An arginine on a strand of the head completion nuclease meets the starting binder, a 63-residue minibinder, in several ways: it forms a salt bridge, hydrogen-bonds to the backbone and lies against a tryptophan. All structures and binding outcomes here were estimated computationally, and none was measured.

Target sequence, possibly a single domain: MSKYAQGKFQLQNPQKYVGNKTPTYRSSWEYVFMQFCDNNPNILQWASEAVHINYKNPLTGKNTIYVPDFLLTYQDAHGKPHAEVVEVKPKKETTLEGAKNVRDQAAAILNMAKWEAARIWCKAHGMTFRIVTEDMIFHQGRK

Starting binder: DEDLSDEELIDELLAEGSADQIRKIIDYYRRHQARIRNSIRNLNEDAFLSDDEWVRFFRGDDR

Predicted complex (target, then binder):
Amino acid sequence: MSKYAQGKFQLQNPQKYVGNKTPTYRSSWEYVFMQFCDNNPNILQWASEAVHINYKNPLTGKNTIYVPDFLLTYQDAHGKPHAEVVEVKPKKETTLEGAKNVRDQAAAILNMAKWEAARIWCKAHGMTFRIVTEDMIFHQGRK
Amino acid sequence: DEDLSDEELIDELLAEGSADQIRKIIDYYRRHQARIRNSIRNLNEDAFLSDDEWVRFFRGDDR
């Protein structure tokens, strides 16, 4: 049973949410991102864990499923809608160079395979894929 | 739930004696860095907003 970092997100704007299941956060980062989606007036629709993408796991050689954290649509400054599939991830986990041991290097390689498959999937569906890191979620480190 | 997290899967593979195979995969990625780095380095490049533009647009810095 998880504590402190897991819960069902209470929607304040349920008309924006298009996912099939009540969104469940598993970290404070996901909670903050869900609040952003729910409250931001430029976010038209969003869903948690709604996209299932086939990829080949490079560590096992087996085909499996990647489920990115979010799908969202937003309206740009000119009124045009866009769709993004979003994964929320610490910056250090997005590169092989940021990994300091075999375990973290293996995780980075797994992520590379997932995210390449997601980029290809998004392109085929008229969407874009985005990795959102702490620099984008928490602007306290901005100058 | 019965599904392994990525971390649990990796730990299981390392414990099963697959560590040498995993190190060979890592070495392959390092040796082919130019192609692999372009794919990773530019993950957000196809997005309509750059990361800085995204922050400005959604976080209230867009003026």

That arginine, the target's Arg130, lay beside the binder's third helix and the loop leading into it. The binder's first helix rested near the target's Arg103 and Leu110, and its second ran along the target's Ile109 and Met112. Each variant was compared with the baseline, the best design up to that point.

The first variant combined Q33E, R41F and V55A. The binder's Gln33 and Arg41, in the second helix, had no steady contact, while its Val55, in the third, touched the target's Met136. In the prediction, the set seemed to help binding, and it became the baseline. Glu33 hydrogen-bonded to the backbone of the target's Leu96 and packed against Leu96 and Met112. Phe41 settled against the target's Trp115 and Ile131, and Ala55 still reached Met136. An aromatic ring suits such nonpolar neighbours, but no single substitution could be credited.

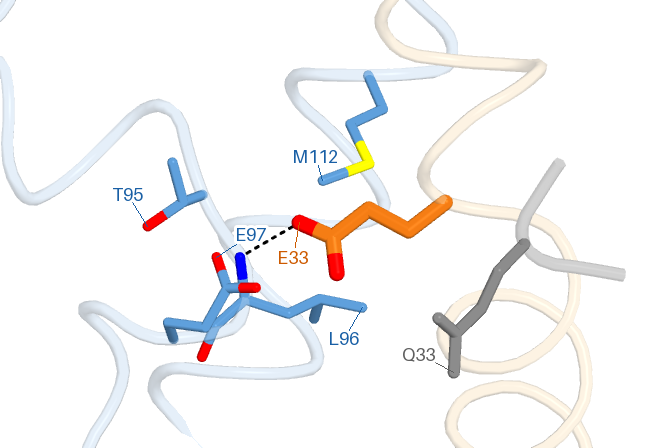
Q33E beside the target's Leu96, Glu97 and Met112, with the old side chain gray, the new one orange and target residues blue. These views use one predicted model apiece and draw its polar contacts as dashes; the discussion ignores those that don't recur across predictions.

L14I altered a first-helix leucine that leaned on the target's Arg103. The change likely disfavored complex formation and was dropped. Isoleucine kept that contact, although the binder's distant Arg59 lost touch with the target's Phe138. The local contacts offered no explanation, but isoleucine branches close to the backbone and may sit less comfortably in a helix.

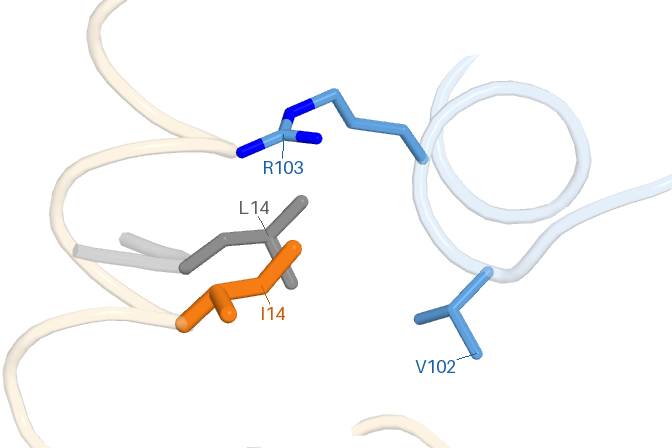
L14I beside the target's Val102 and Arg103.

R63A shortened the binder's last residue, which had no lasting contact with the target. The substitution was predicted to be neutral for affinity, and the baseline stood. Alanine made no contact either, as might be expected of a tail outside the interface.

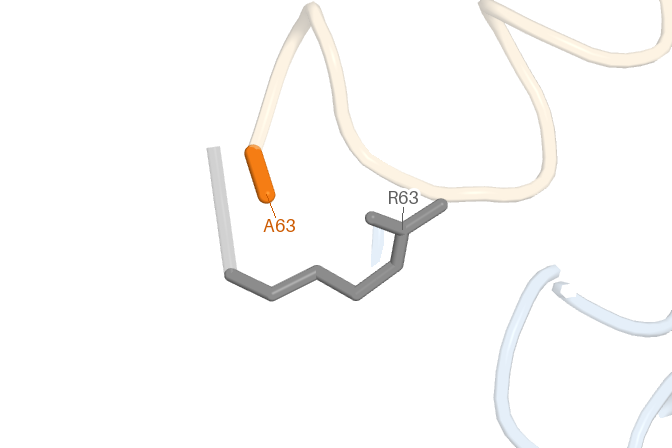
R63A, with the old binder overlaid on the new pose and no target residue near enough to draw.

E33H replaced the binder glutamate that bonded to the backbone of the target's Leu96 and touched Met112. Computed affinity turned out lower, so glutamate stayed. Histidine preserved the packing but hydrogen-bonded to the target's Glu97 instead. A carboxylate is a good acceptor for a backbone amide, and the new bond may have been a poorer replacement.

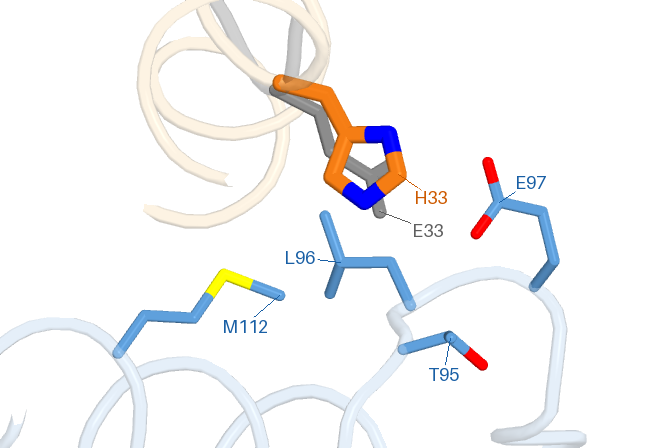
E33H among the target's Thr95, Leu96, Glu97 and Met112.

L9I, E33R and R37K came together. The binder's Leu9 had rested on the target's Thr60, while its Glu33 and Arg37 bonded to the backbone of the target's Leu96 and Thr94, respectively. Given these changes, the model expected greatly diminished binding, and they were discarded. No reliable pose emerged, so new contacts could not be read. Reversing the charge at position 33 was a plausible cause, though not an isolated one.

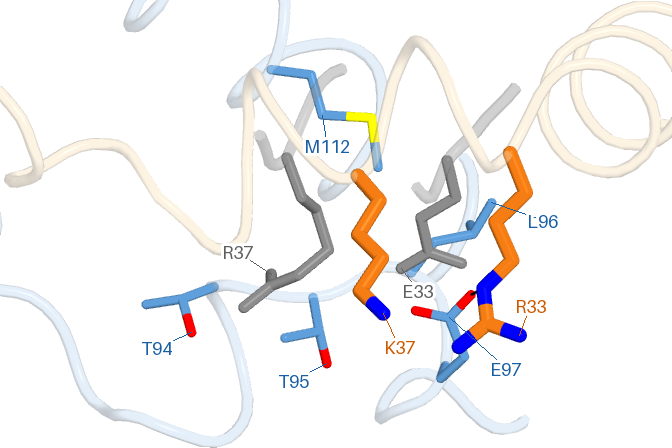
E33R and R37K near the target's Thr94 to Glu97 and Met112.

The next variant carried D1E, E7A and F41E. The binder's Asp1 had no steady partner, its Glu7 grazed the target's Arg103, and its Phe41 lay against the target's Trp115 and Ile131. The trio seemed to hurt predicted binding and was not kept. None of the new side chains held a contact. Trading a well-packed ring for a charged group was the likeliest cost, since a carboxylate prefers water to a nonpolar patch.

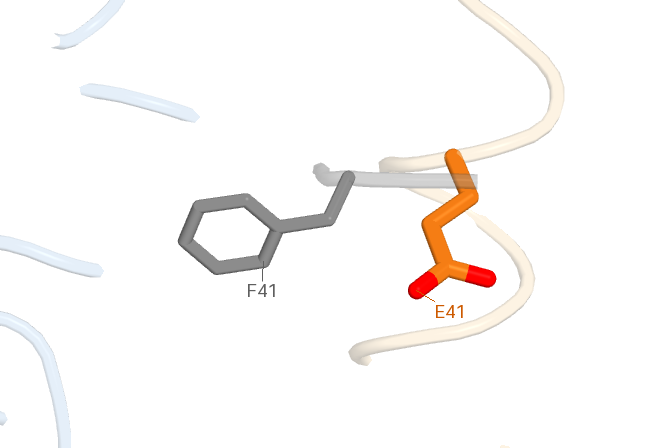
F41E, with the old binder overlaid on the new pose and no target residue within drawing range.

E7F, on its own, replaced the first-helix glutamate that only brushed the target's Arg103. By the model's estimate it likely favored complex formation, and it joined the baseline. Phe7 packed against the target's Arg103 and Ala107. A broad ring can cover both an arginine's long side chain and an alanine's methyl group, which probably offered more than a loosely placed opposite charge.

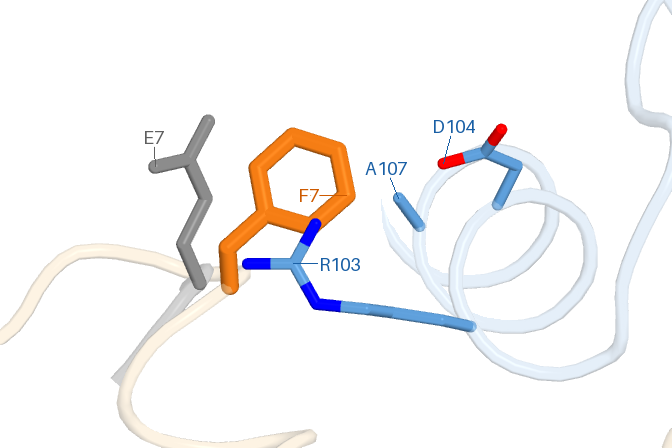
E7F beside the target's Arg103, Asp104 and Ala107.

L9R changed the first-helix leucine resting on the target's Thr60. The substitution reduced predicted affinity for the target, and leucine was retained. Arg9 gave up that packing and came close to the target's Lys62, while the binder's Asp6 lost its salt bridge to the target's Lys114. Repulsion between positive charges may have unsettled the helix.

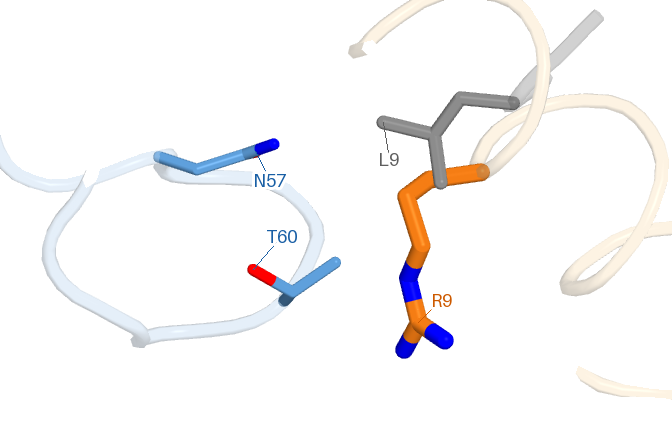
L9R near the target's Asn57 and Thr60.

R30Y replaced a second-helix arginine that made only glancing contact with the target's Leu96 and Gln105. Modelled affinity came out lower, leaving the baseline in place. Tyr30 packed against and hydrogen-bonded to both residues, yet the binder's Glu33 slipped off the target's Met112, and its Ile36 off the target's Glu116. The ring may have gained its own contacts by displacing the rest of the helix, so a substitution has to be judged across the whole interface.

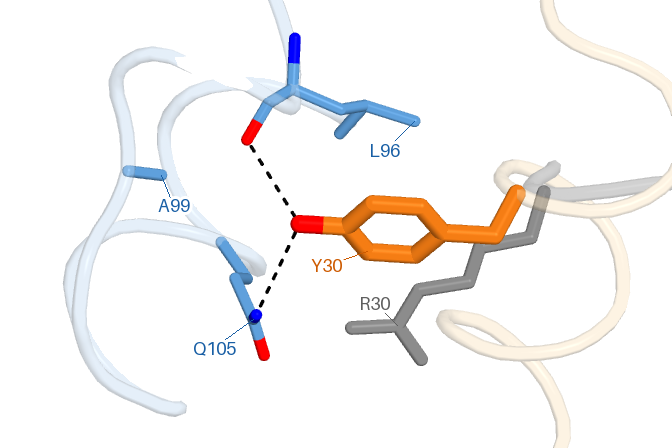
R30Y among the target's Leu96, Ala99 and Gln105.

S39Y, F41T and W54H were tried together. The backbone of the binder's Ser39 had bonded to the target's Arg119, and its Phe41 touched the target's Thr94, Trp115 and Ile131. Its Trp54 nestled among the target's Phe33, Arg130, Val132 and Met136 and hydrogen-bonded to Glu84. The model expected sharply diminished binding, and the set was rejected. The complex could not be placed with confidence. Shrinking both aromatic residues probably removed much of the nonpolar packing, although the tyrosine could also have contributed.

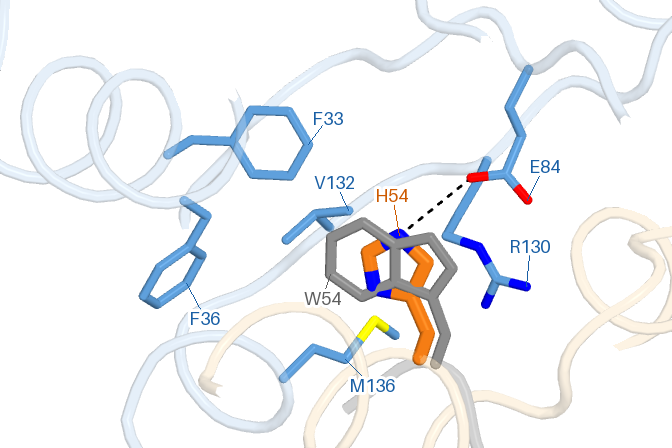
W54H amid the target's Phe33, Phe36, Glu84, Arg130, Val132 and Met136.

A47G removed the methyl group from a binder loop residue that skimmed the target's Thr128 and Arg130. It seemed to weaken computed binding and was set aside. Glycine made similarly faint contacts and the binder's Leu43 gained packing, but its Glu33 and Arg37 lost their bonds to the target's backbone. Extra flexibility here may have let the neighbouring helix shift.

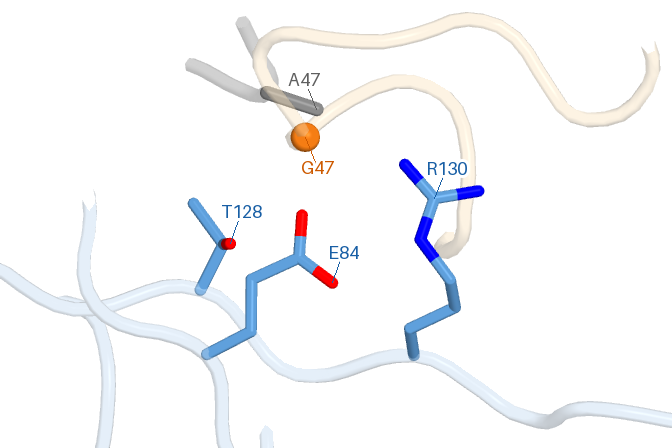
A47G near the target's Glu84, Thr128 and Arg130.

R37M, D51N and F57Y formed another set. The binder's Arg37 had bonded to the backbone of the target's Thr94, and its Asp51 paired with the target's Arg130 and touched Met136. Its Phe57 lay against the target's Phe36, Asn42, Ile43 and Tyr74. Together, the changes likely left complex formation unaffected in the model, and they were not adopted. Met37 packed on the target's Thr95, Asn51 held Arg130 through a hydrogen bond, and Tyr57 bonded to the target's Asn42 and the backbone of Gln75. New polar contacts may have offset the lost salt bridge and packing.

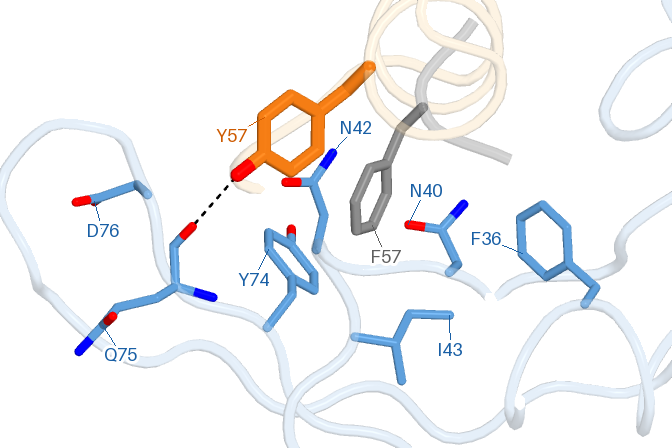
F57Y among the target's Phe36, Asn42, Ile43, Tyr74 and Gln75.

F7H, E45V and L49N followed. The binder's Phe7 had covered the target's Arg103 and Ala107, and its Glu45 lightly touched the target's Arg119. Its Leu49 packed on the target's Tyr74 and bonded through its backbone to Arg130. The substitutions greatly reduced predicted affinity and were abandoned. His7 traded packing for a hydrogen bond to Arg103, Val45 made a backbone bond to the target's Thr128, and Asn49 held no contact. Turning nonpolar contact residues polar was probably costly, though the blame could not be divided.

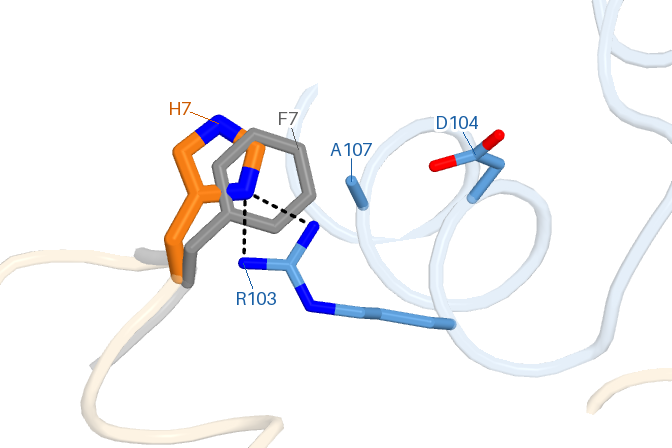
F7H beside the target's Arg103, Asp104 and Ala107.

I25A trimmed a second-helix isoleucine that packed on the target's Leu59 and Ile109. Predicted affinity turned out about the same, and the baseline kept isoleucine. Alanine scarcely reached those residues, but the binder's Ile22 now met Leu59. That neighbour may have made up for the missing bulk.

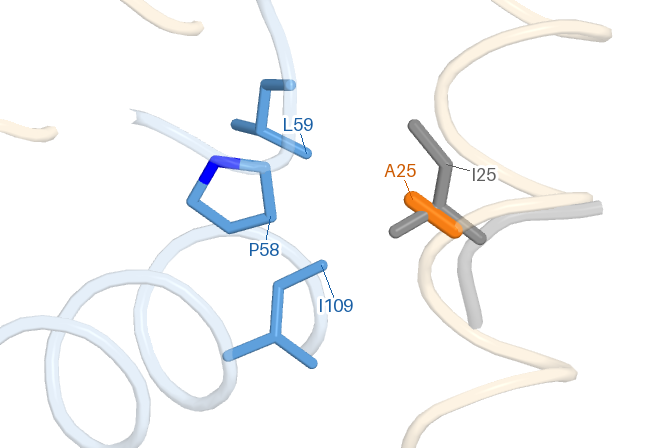
I25A near the target's Pro58, Leu59 and Ile109.

N42G removed the side chain of the binder's Asn42, which sat just past the second helix without a steady contact. Given this change, the model expected improved binding, and it entered the baseline. The backbone of Gly42 hydrogen-bonded to the target's Arg119, although the binder's Glu33 lost its packing on the target's Met112. Glycine can adopt backbone angles that strain other residues, which may have let the chain turn toward the arginine.

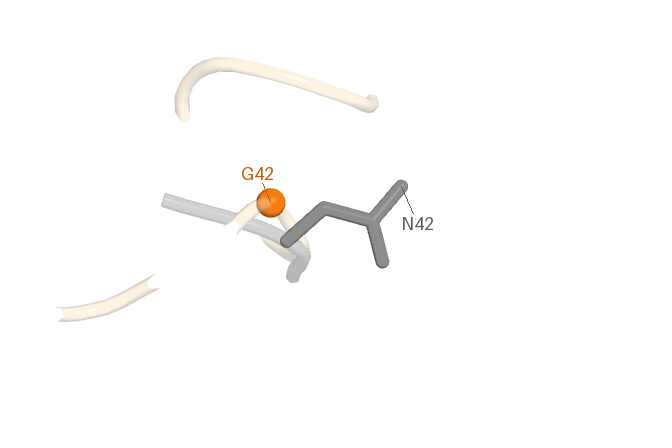
N42G, with no target residue close enough to be shown.

N44D put a negative charge on a binder loop residue lying against the target's Arg119. It seemed not to matter for predicted binding and was not carried forward. Asp44 kept the packing and added a salt bridge to that arginine. The attraction may have done little more than repay the cost of drawing both charges away from water.

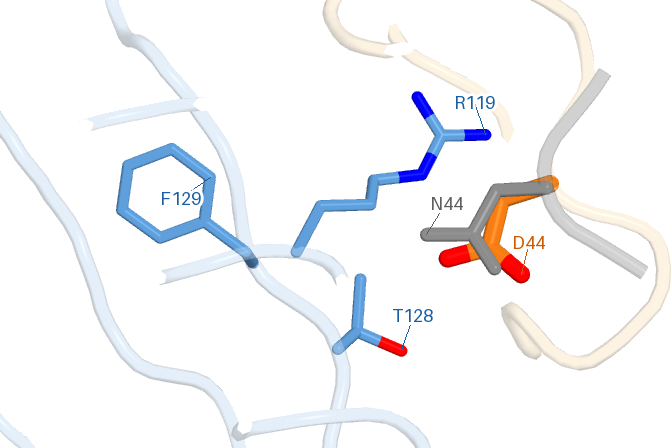
N44D beside the target's Arg119, Thr128 and Phe129.

The best design overall carried E7F, Q33E, R41F, N42G and V55A. It had a confidently modelled interface and was predicted to bind far better than the starting design.

Final binder: DEDLSDFELIDELLAEGSADQIRKIIDYYRRHEARIRNSIFGLNEDAFLSDDEWARFFRGDDR

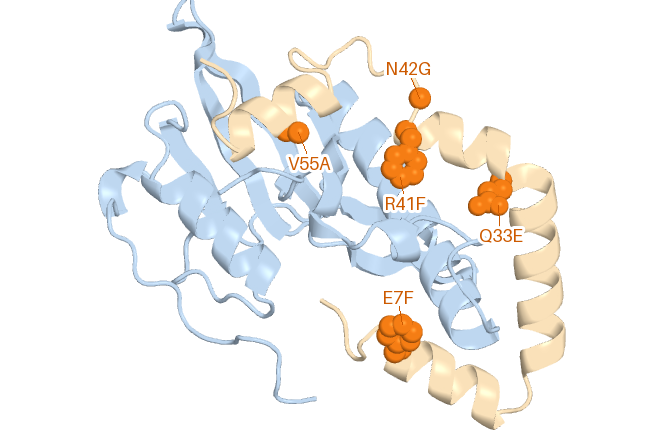
The whole final complex, with the target pale blue, the binder pale orange and side chains that differ from the start as orange spheres.

For this target, the predictions favored well-placed aromatic rings. The clearest case was the binder's Phe7, over the target's Arg103 and Ala107. The binder's Phe41, against Trp115 and Ile131, and its Trp54, between Phe33 and Met136, also appeared important, though they were changed only in combinations. The binder's Leu49 and Phe57 added nonpolar packing on the target's Tyr74, and leucine was preferred over arginine at binder position 9 and over isoleucine at 14.

Among polar contacts, the predictions favored the binder's Glu33 bonding to the backbone of the target's Leu96, and glycine at binder position 42, presenting its backbone to the target's Arg119. Binder positions 25, 44 and 63 tolerated the changes tried. The predictions argued against positive charge near the target's Lys62, tyrosine at binder position 30, glycine at 47, and combinations that swapped the binder's nonpolar anchors for smaller polar residues.